Target, an RteC family protein from Bacteroidales: MNLRIQYPEQFQKHKKTRPFSTFYLTDKTTLINIMELVSGLFLSKRIIYKNGTPVPLSVITKSFEELFNIKLGDCYKKHESVISRKPIKLTEFLDELRKFIIEERENKGYR

Starting binder, a minibinder of 80 residues: QSSDSDSEALDIAMELLDAAQDYGNAEPEEEEELEERIQSLFNELEEKIQGASESATLVALAIAGIAKTIIVAKEEEEAQ

Modelled complex:
Amino acid sequence: MNLRIQYPEQFQKHKKTRPFSTFYLTDKTTLINIMELVSGLFLSKRIIYKNGTPVPLSVITKSFEELFNIKLGDCYKKHESVISRKPIKLTEFLDELRKFIIEERENKGYR
Amino acid sequence: QSSDSDSEALDIAMELLDAAQDYGNAEPEEEEELEERIQSLFNELEEKIQGASESATLVALAIAGIAKTIIVAKEEEEAQ
Repeated sequence: MNLRIQYPEQFQKHKKTRPFSTFYLTDKTTLINIMELVSGLFLSKRIIYKNGTPVPLSVITKSFEELFNIKLGDCYKKHESVISRKPIKLTEFLDELRKFIIEERENKGYR
Repeated sequence: QSSDSDSEALDIAMELLDAAQDYGNAEPEEEEELEERIQSLFNELEEKIQGASESATLVALAIAGIAKTIIVAKEEEEAQ
């Protein structure tokens, strides 16, 4: 008779562990680069909960902080810092990522 | 540092995103197996990006950030 499967979970509700690894950014990648990416993902509204509600900026920010072992600070202030940049800087990192994908496509010989 | 390493890193990041989406939709009895798979994929990604170009690494880690967000969002929703 296995009794362990019937124990109450009242004390276990907050004990879930995340299956994660931590990565680090190169010297070339700045915190504003990461916040630009986070801001774009937030504004896209394509990251959603199961019920269709968009995931808030704070959750996206926290996730990237955990992934890269960085601190972005107040996500609302940093989001404002991103969108208030001069036009040439506004999407500089996203434009760079776009270029990397296009270059990989061309290296692989797709049209 | 070859294009093979770039392709492998990007493939692993895509698998990680798929696994994270499965985890986001998982029933409690499915979660442990998916968590183990996700952890294995993160470990593989960490290894493969060491040989990948900076360009492929940045794209792969951006994808991993999306996967991470799905995982964190599920866990925070359950904690509430």

The site combines target helices with neighbouring loops. The binder's third helix lies along a largely hydrophobic surface that includes the target's L41, I47, I60, F68 and F100, with the charged K62 and E66 nearby. Its second helix meets the target loop from P19 to F23, and its first helix approaches the target's E104 and K108.

All structures and binding effects here come from a computer model's assessment of the interface, and none is measured. Each round makes one or two swaps in the binder and compares the result with the working design, the best one so far.

## Round 1: position 58

What does L58Q do in the third helix? Computed binding stays about level, so the working design keeps its leucine. L58 rests against the target's F100, whereas glutamine lies against F93, and the binder's Q39 loses touch with the target's P19. Glutamine's methylene groups can still cover an aromatic ring, which may be why a polar residue is tolerated here.

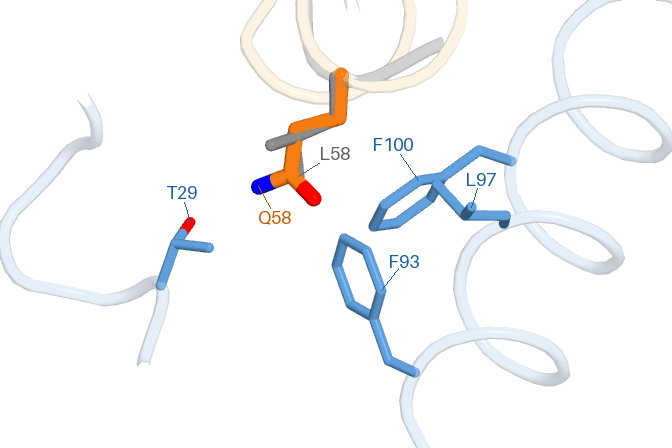
L58Q beside the target's F93, L97 and F100, with the old side chain gray, the new one orange and target residues blue. In every panel, a dashed line is a polar contact in that particular model; the text follows the consensus of the predictions, so the two can differ.

## Round 2: position 25

How does N25Y, in the first helix, fare? The binder is predicted to bind more tightly, and Y25 enters the working design. Asparagine only grazes the target's K50, while tyrosine packs against it. A lysine offers a long hydrocarbon stem beneath its charge, and a broad ring probably covers that stem better than a short amide can.

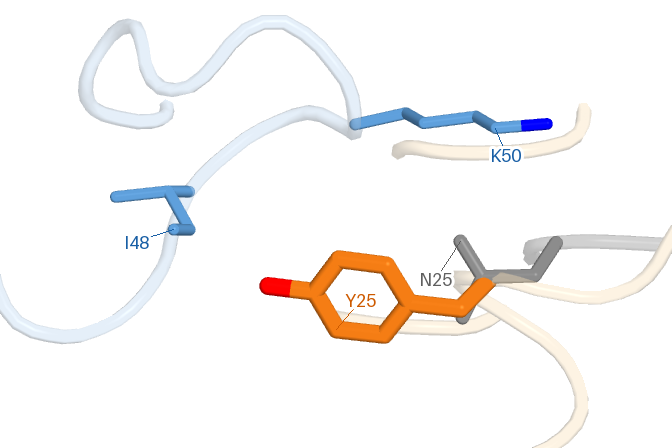
N25Y with the target's I48 and K50.

## Round 3: positions 6 and 68

What follows from D6N+K68Y? Computed binding goes up, and both swaps are kept. In the first helix, D6 places a negative charge near the target's E104, and asparagine offers a hydrogen bond instead. In the third, K68 forms a salt bridge with the target's E66. Tyrosine hydrogen-bonds to that glutamate, retains the contact with S63 and spreads onto R18 and L67. Either change could help, and this round cannot separate them.

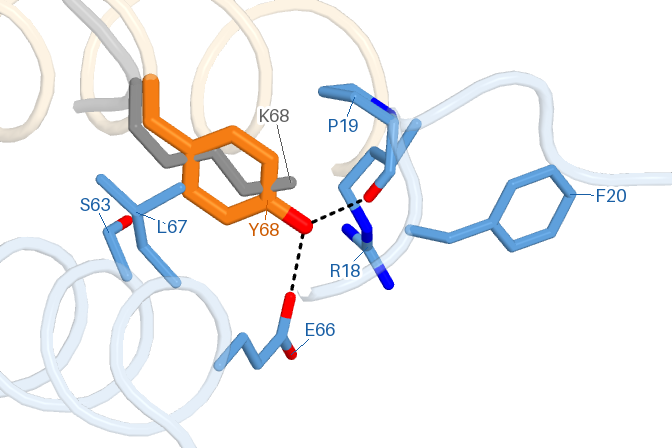
K68Y among the target's R18, S63, E66 and L67.

## Round 4: positions 66 and 77

Where does I66A+E77Y leave the third helix? This pair is predicted to bind more tightly and becomes the working design. Alanine keeps isoleucine's contact with the target's L41 but gives up I47, and the binder's A62 now meets the target's L37. Tyrosine at 77 extends the glutamate's contact with the target's Y49 to include N51. The smaller residue may let the helix settle while the ring covers more loop, though their shares are unknown.

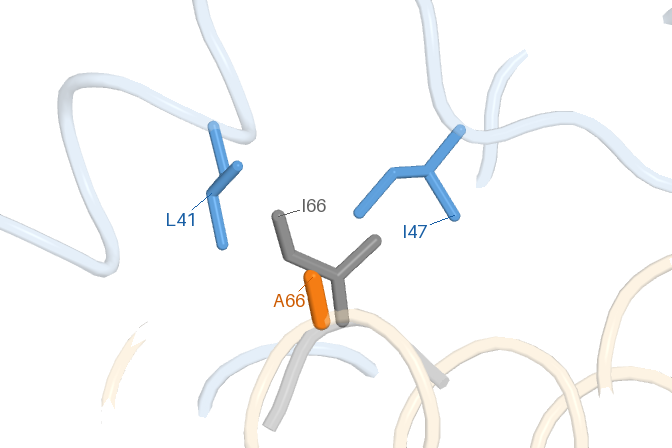
I66A next to the target's L41 and I47.

## Round 5: positions 6 and 46

What is the effect of N6D+E46Q? Computed binding hardly moves, and neither swap is retained. Aspartate again puts like charges together at the target's E104. In the second helix, glutamine preserves E46's hydrogen bond to the target's S21 and its contact with F23, and adds a hydrogen bond to the T22 backbone. A loss and a gain may cancel, or both may be minor.

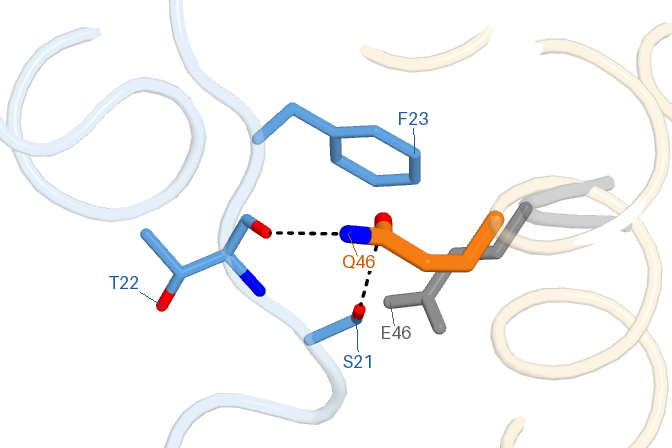
E46Q alongside the target's S21, T22 and F23.

## Round 6: positions 69 and 75

How does the third helix respond to T69I+E75K? The variant is predicted to bind more weakly and is set aside. Isoleucine keeps threonine's contacts with the target's I47, I60 and S63 and also reaches F64, but the binder's A62 loses the target's L37. E75 has a hydrogen bond to the target's T17 and a salt bridge with R18, while lysine finds no lasting partner. Crowding at 69 or a positive charge near the arginine could explain the decline.

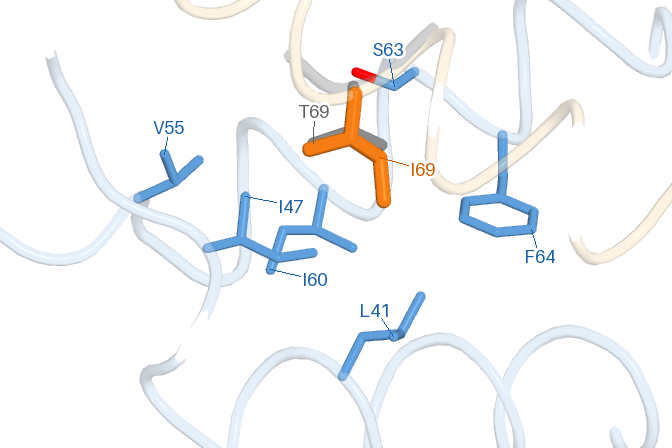
T69I surrounded by the target's I47, I60, S63 and F64.

## Round 7: position 76

What happens with E76V, near the end of the third helix? Computed binding goes up, and V76 joins the working design. The salt bridge to the target's K62 gives way to a hydrophobic contact with the target's V59, while the binder's E35 and E75 both let go of the target's T17. Exposed salt bridges compete with water, so a small nonpolar contact is plausibly worth more here.

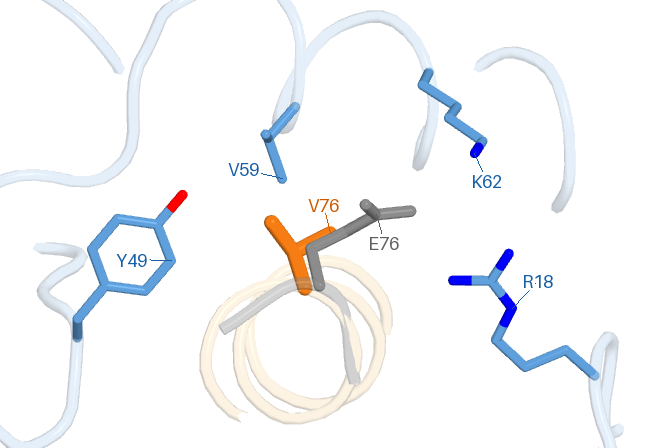
E76V near the target's Y49, V59 and K62.

## Round 8: position 27

Does E27D, in the loop after the first helix, make a difference? Predicted binding is essentially unchanged, so E27 stays. Aspartate is shorter by one methylene but still forms the salt bridge with the target's K50, suggesting that the flexible lysine accommodates either length.

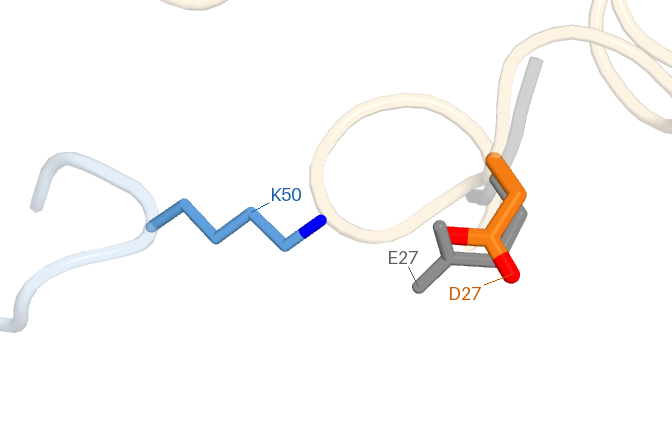
E27D and the target's K50.

## Round 9: positions 10 and 77

What comes of L10N+Y77N? Computed binding goes down sharply, and the pair is discarded. Y77 lies across the target's Y49, K50 and N51, whereas asparagine reaches only Y49. In the first helix, both versions of residue 10 merely brush the target's E104, though the binder's N6 stops packing against it. Losing the ring is a likely cost, but asparagine, a poor helix former, could also unsettle position 10.

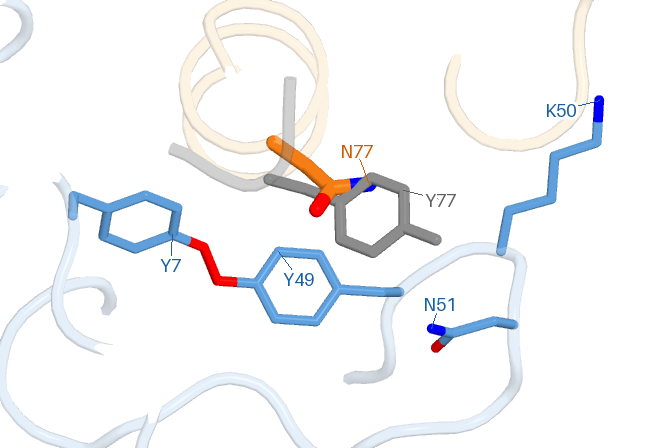
Y77N beside the target's Y49, K50 and N51.

## Round 10: positions 61 and 69

How does L61N+T69H play out in the third helix? The binder is predicted to bind far more weakly, and the working design stands. L61 normally sits against the target's F23 and F68, and T69 against I47, I60 and S63. The model cannot place the variant reliably, so its contacts are unknown. An amide between aromatic rings and a bulky histidine in threonine's space are both plausible liabilities.

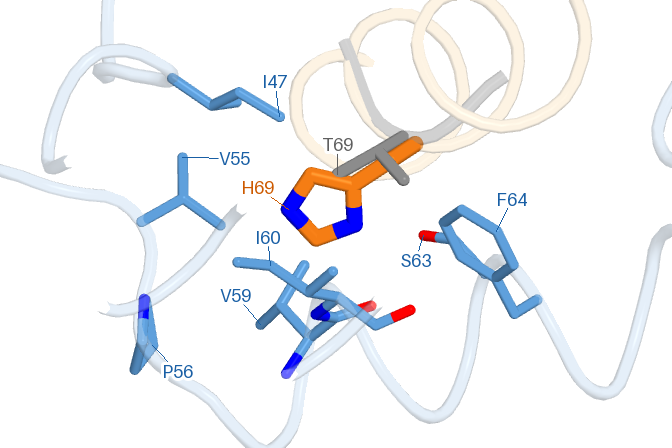
T69H, with the variant overlaid on the earlier design's pose, near the target's I47, I60 and S63.

## Round 11: positions 62 and 77

What about A62S+Y77R, both in the third helix? Computed binding goes down steeply, so neither is adopted. Serine keeps alanine's contact with the target's L37 but brings a hydroxyl to a nonpolar neighbour. Arginine touches the target's Y49 and loses K50, which shares its charge, along with N51. The echo of round 9 suggests that tyrosine's coverage matters, although both rounds include another swap.

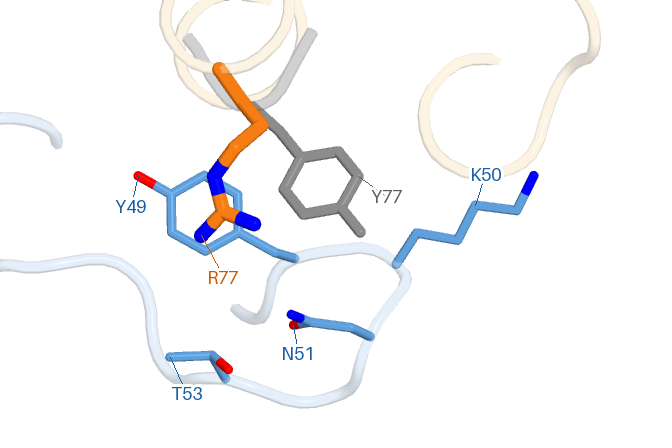
Y77R with the target's Y49, K50 and N51.

## Round 12: positions 54 and 62

What does E54W+A62I do to the early part of the third helix? Much weaker binding is predicted, and the working design is unaltered. Tryptophan lies against the target's F100, abandoning glutamate's hydrogen bond to T26 and salt bridge with K28. Isoleucine touches the target's L97 as well as L37. The added hydrophobic contact apparently cannot offset the lost polar anchor, extra bulk at 62, or both.

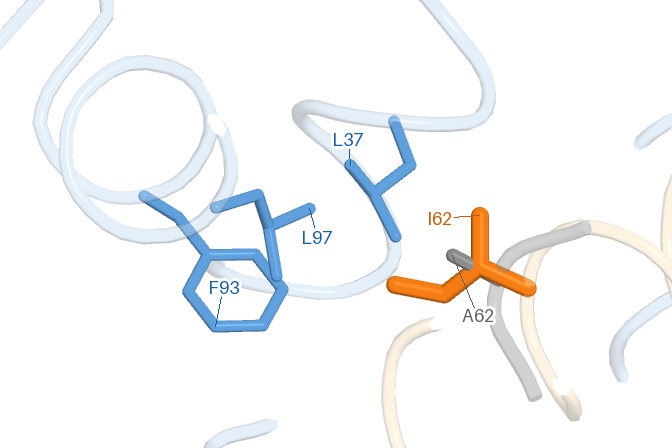
A62I among the target's L37, F93 and L97.

## Round 13: positions 46 and 75

What results from E46K+E75W? The pair is predicted to bind more tightly, and both swaps pass into the working design. Lysine keeps the contacts with the target's S21 and F23 and adds a hydrogen bond to the T22 backbone. Tryptophan leaves the target's K16 and R18, salt bridge included, to pack against H14 and F20. Glutamine made the same backbone bond in round 5 without a net gain, which hints at the aromatic packing as the cause but does not isolate it.

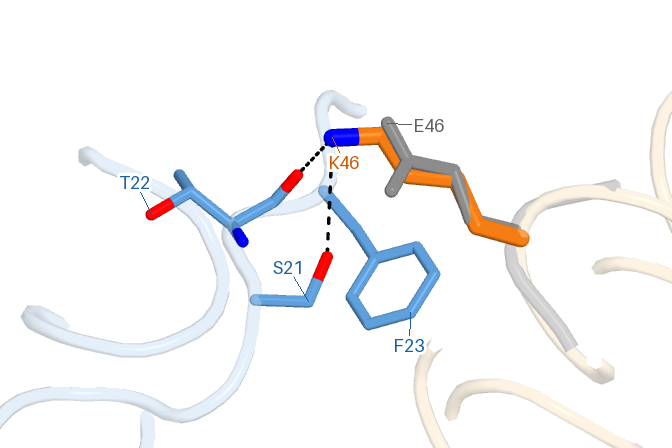
E46K alongside the target's S21, T22 and F23.

## Round 14: positions 69 and 78

How does T69E+E78T fare in the third helix? Computed binding goes down by a wide margin, and the pair is dropped. No dependable bound structure emerges. E78 has no persistent target contact to lose, so suspicion falls on position 69, where a charge would face the target's I47 and I60. Isoleucine, histidine and glutamate are all larger than threonine, so limited room would fit all three results, though none is tested alone.

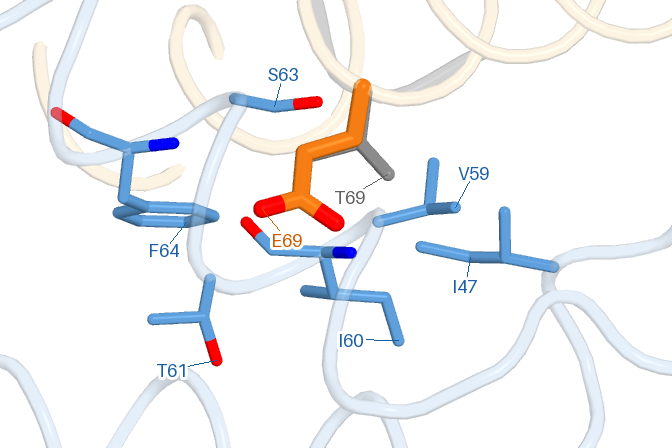
T69E, with the variant superimposed on the earlier design's pose, near the target's I47, I60 and S63.

## Round 15: positions 6 and 71

What is the outcome of N6R+I71Y? The variant is predicted to bind much more weakly and is not kept. Despite its opposite charge, arginine only skims the target's E104, losing asparagine's hydrogen bond, and it also grazes the positive K108. In the third helix, tyrosine meets the target's F20 as isoleucine does. Elsewhere, the binder's S7, E27 and Q39 lose their polar links to the target's K108, K50 and F20 backbone, suggesting a broader shift that either larger side chain could cause.

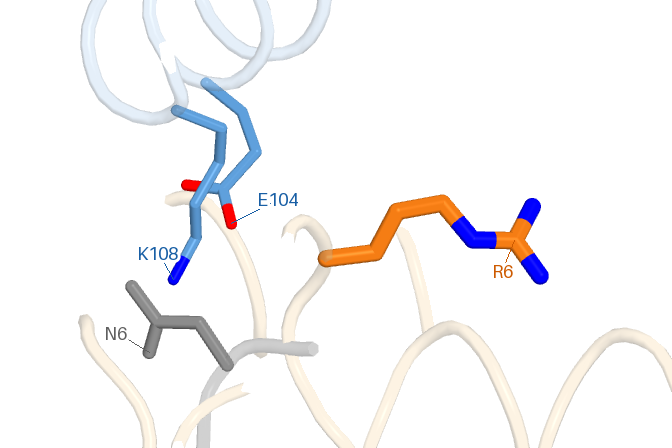
N6R near the target's E104 and K108, with the old binder overlaid on the new pose.

## Round 16: position 27

What does the charge reversal E27R do? Computed binding remains much the same, and the working design keeps glutamate. The salt bridge with the target's K50 disappears, and arginine settles on no other partner. Together with round 8, this suggests that the loop's salt bridge contributes little.

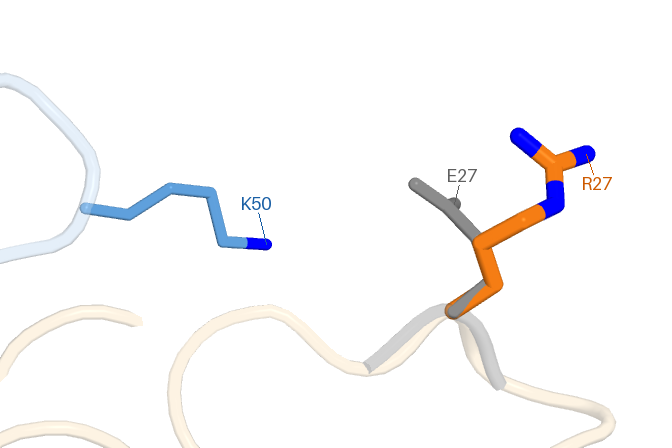
E27R and the target's K50.

## Round 17: positions 42 and 49

How does the second helix respond to F42W+I49Q? Computed binding goes down heavily, and the swaps are left out. Tryptophan keeps phenylalanine's contacts with the target's F20, F23 and L67, loses S21 and hydrogen-bonds to the P19 backbone. Glutamine only skims the target's F23, which isoleucine packs against. The binder's Q39 and S7 also lose their hydrogen bonds to the target. The larger ring may displace the loop, and the amide probably leaves F23 less well covered.

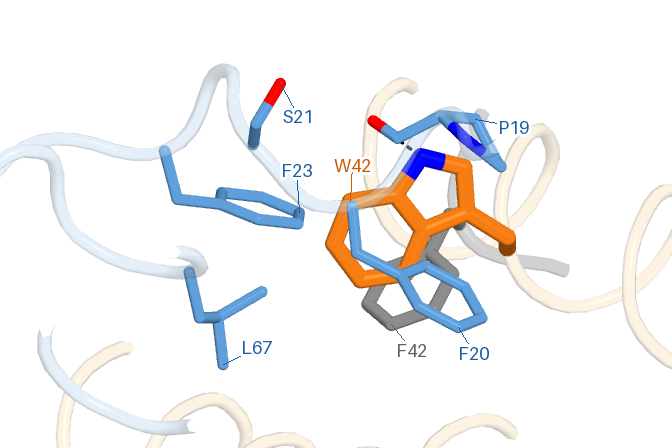
F42W among the target's P19, F20, S21, F23 and L67.

## What the target wants

The best design is the one from round 13, carrying D6N+N25Y+E46K+I66A+K68Y+E75W+E76V+E77Y. It is predicted to bind far more tightly than the starting binder, with a confidently modelled interface.

Its sequence: QSSDSNSEALDIAMELLDAAQDYGYAEPEEEEELEERIQSLFNELKEKIQGASESATLVALAIAGAAYTIIVAKWVYEAQ

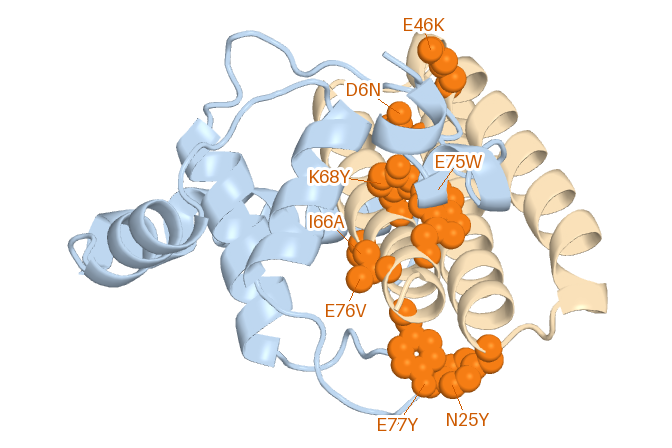
The whole final complex, with the target pale blue, the binder pale orange and side chains that differ from the start as orange spheres.

The predictions favor a hydrophobic centre, with the binder's F42, L45, I49 and L61 around the target's F23, and compact side chains at binder positions 62, 66 and 69 facing the target's L37, L41, I47 and I60. Around that centre they favor aromatic residues: the binder's Y25 and Y77 on the target loop from Y49 to N51, Y68 by the target's E66 and L67, and W75 against the target's H14 and F20. A small hydrophobic residue suits binder position 76. Only Y25 and V76 show their benefit as single swaps, so the other preferences are less certain.

The favored designs also keep polar links from the binder's N6, S7, Q39 and E54 to the target's E104, K108, F20 backbone and K28, respectively. Binder positions 27 and 58 tolerate the alternatives tried. The predictions argue against enlarging binder residues 6, 42, 62, 69 or 71, putting polar groups at 49 or 61, and giving up E54 or Y77, though each warning rests on paired swaps. A salt bridge is not automatically worth preserving on this target, since those at binder positions 68, 75 and 76 all give way to packing contacts in designs predicted to bind more tightly.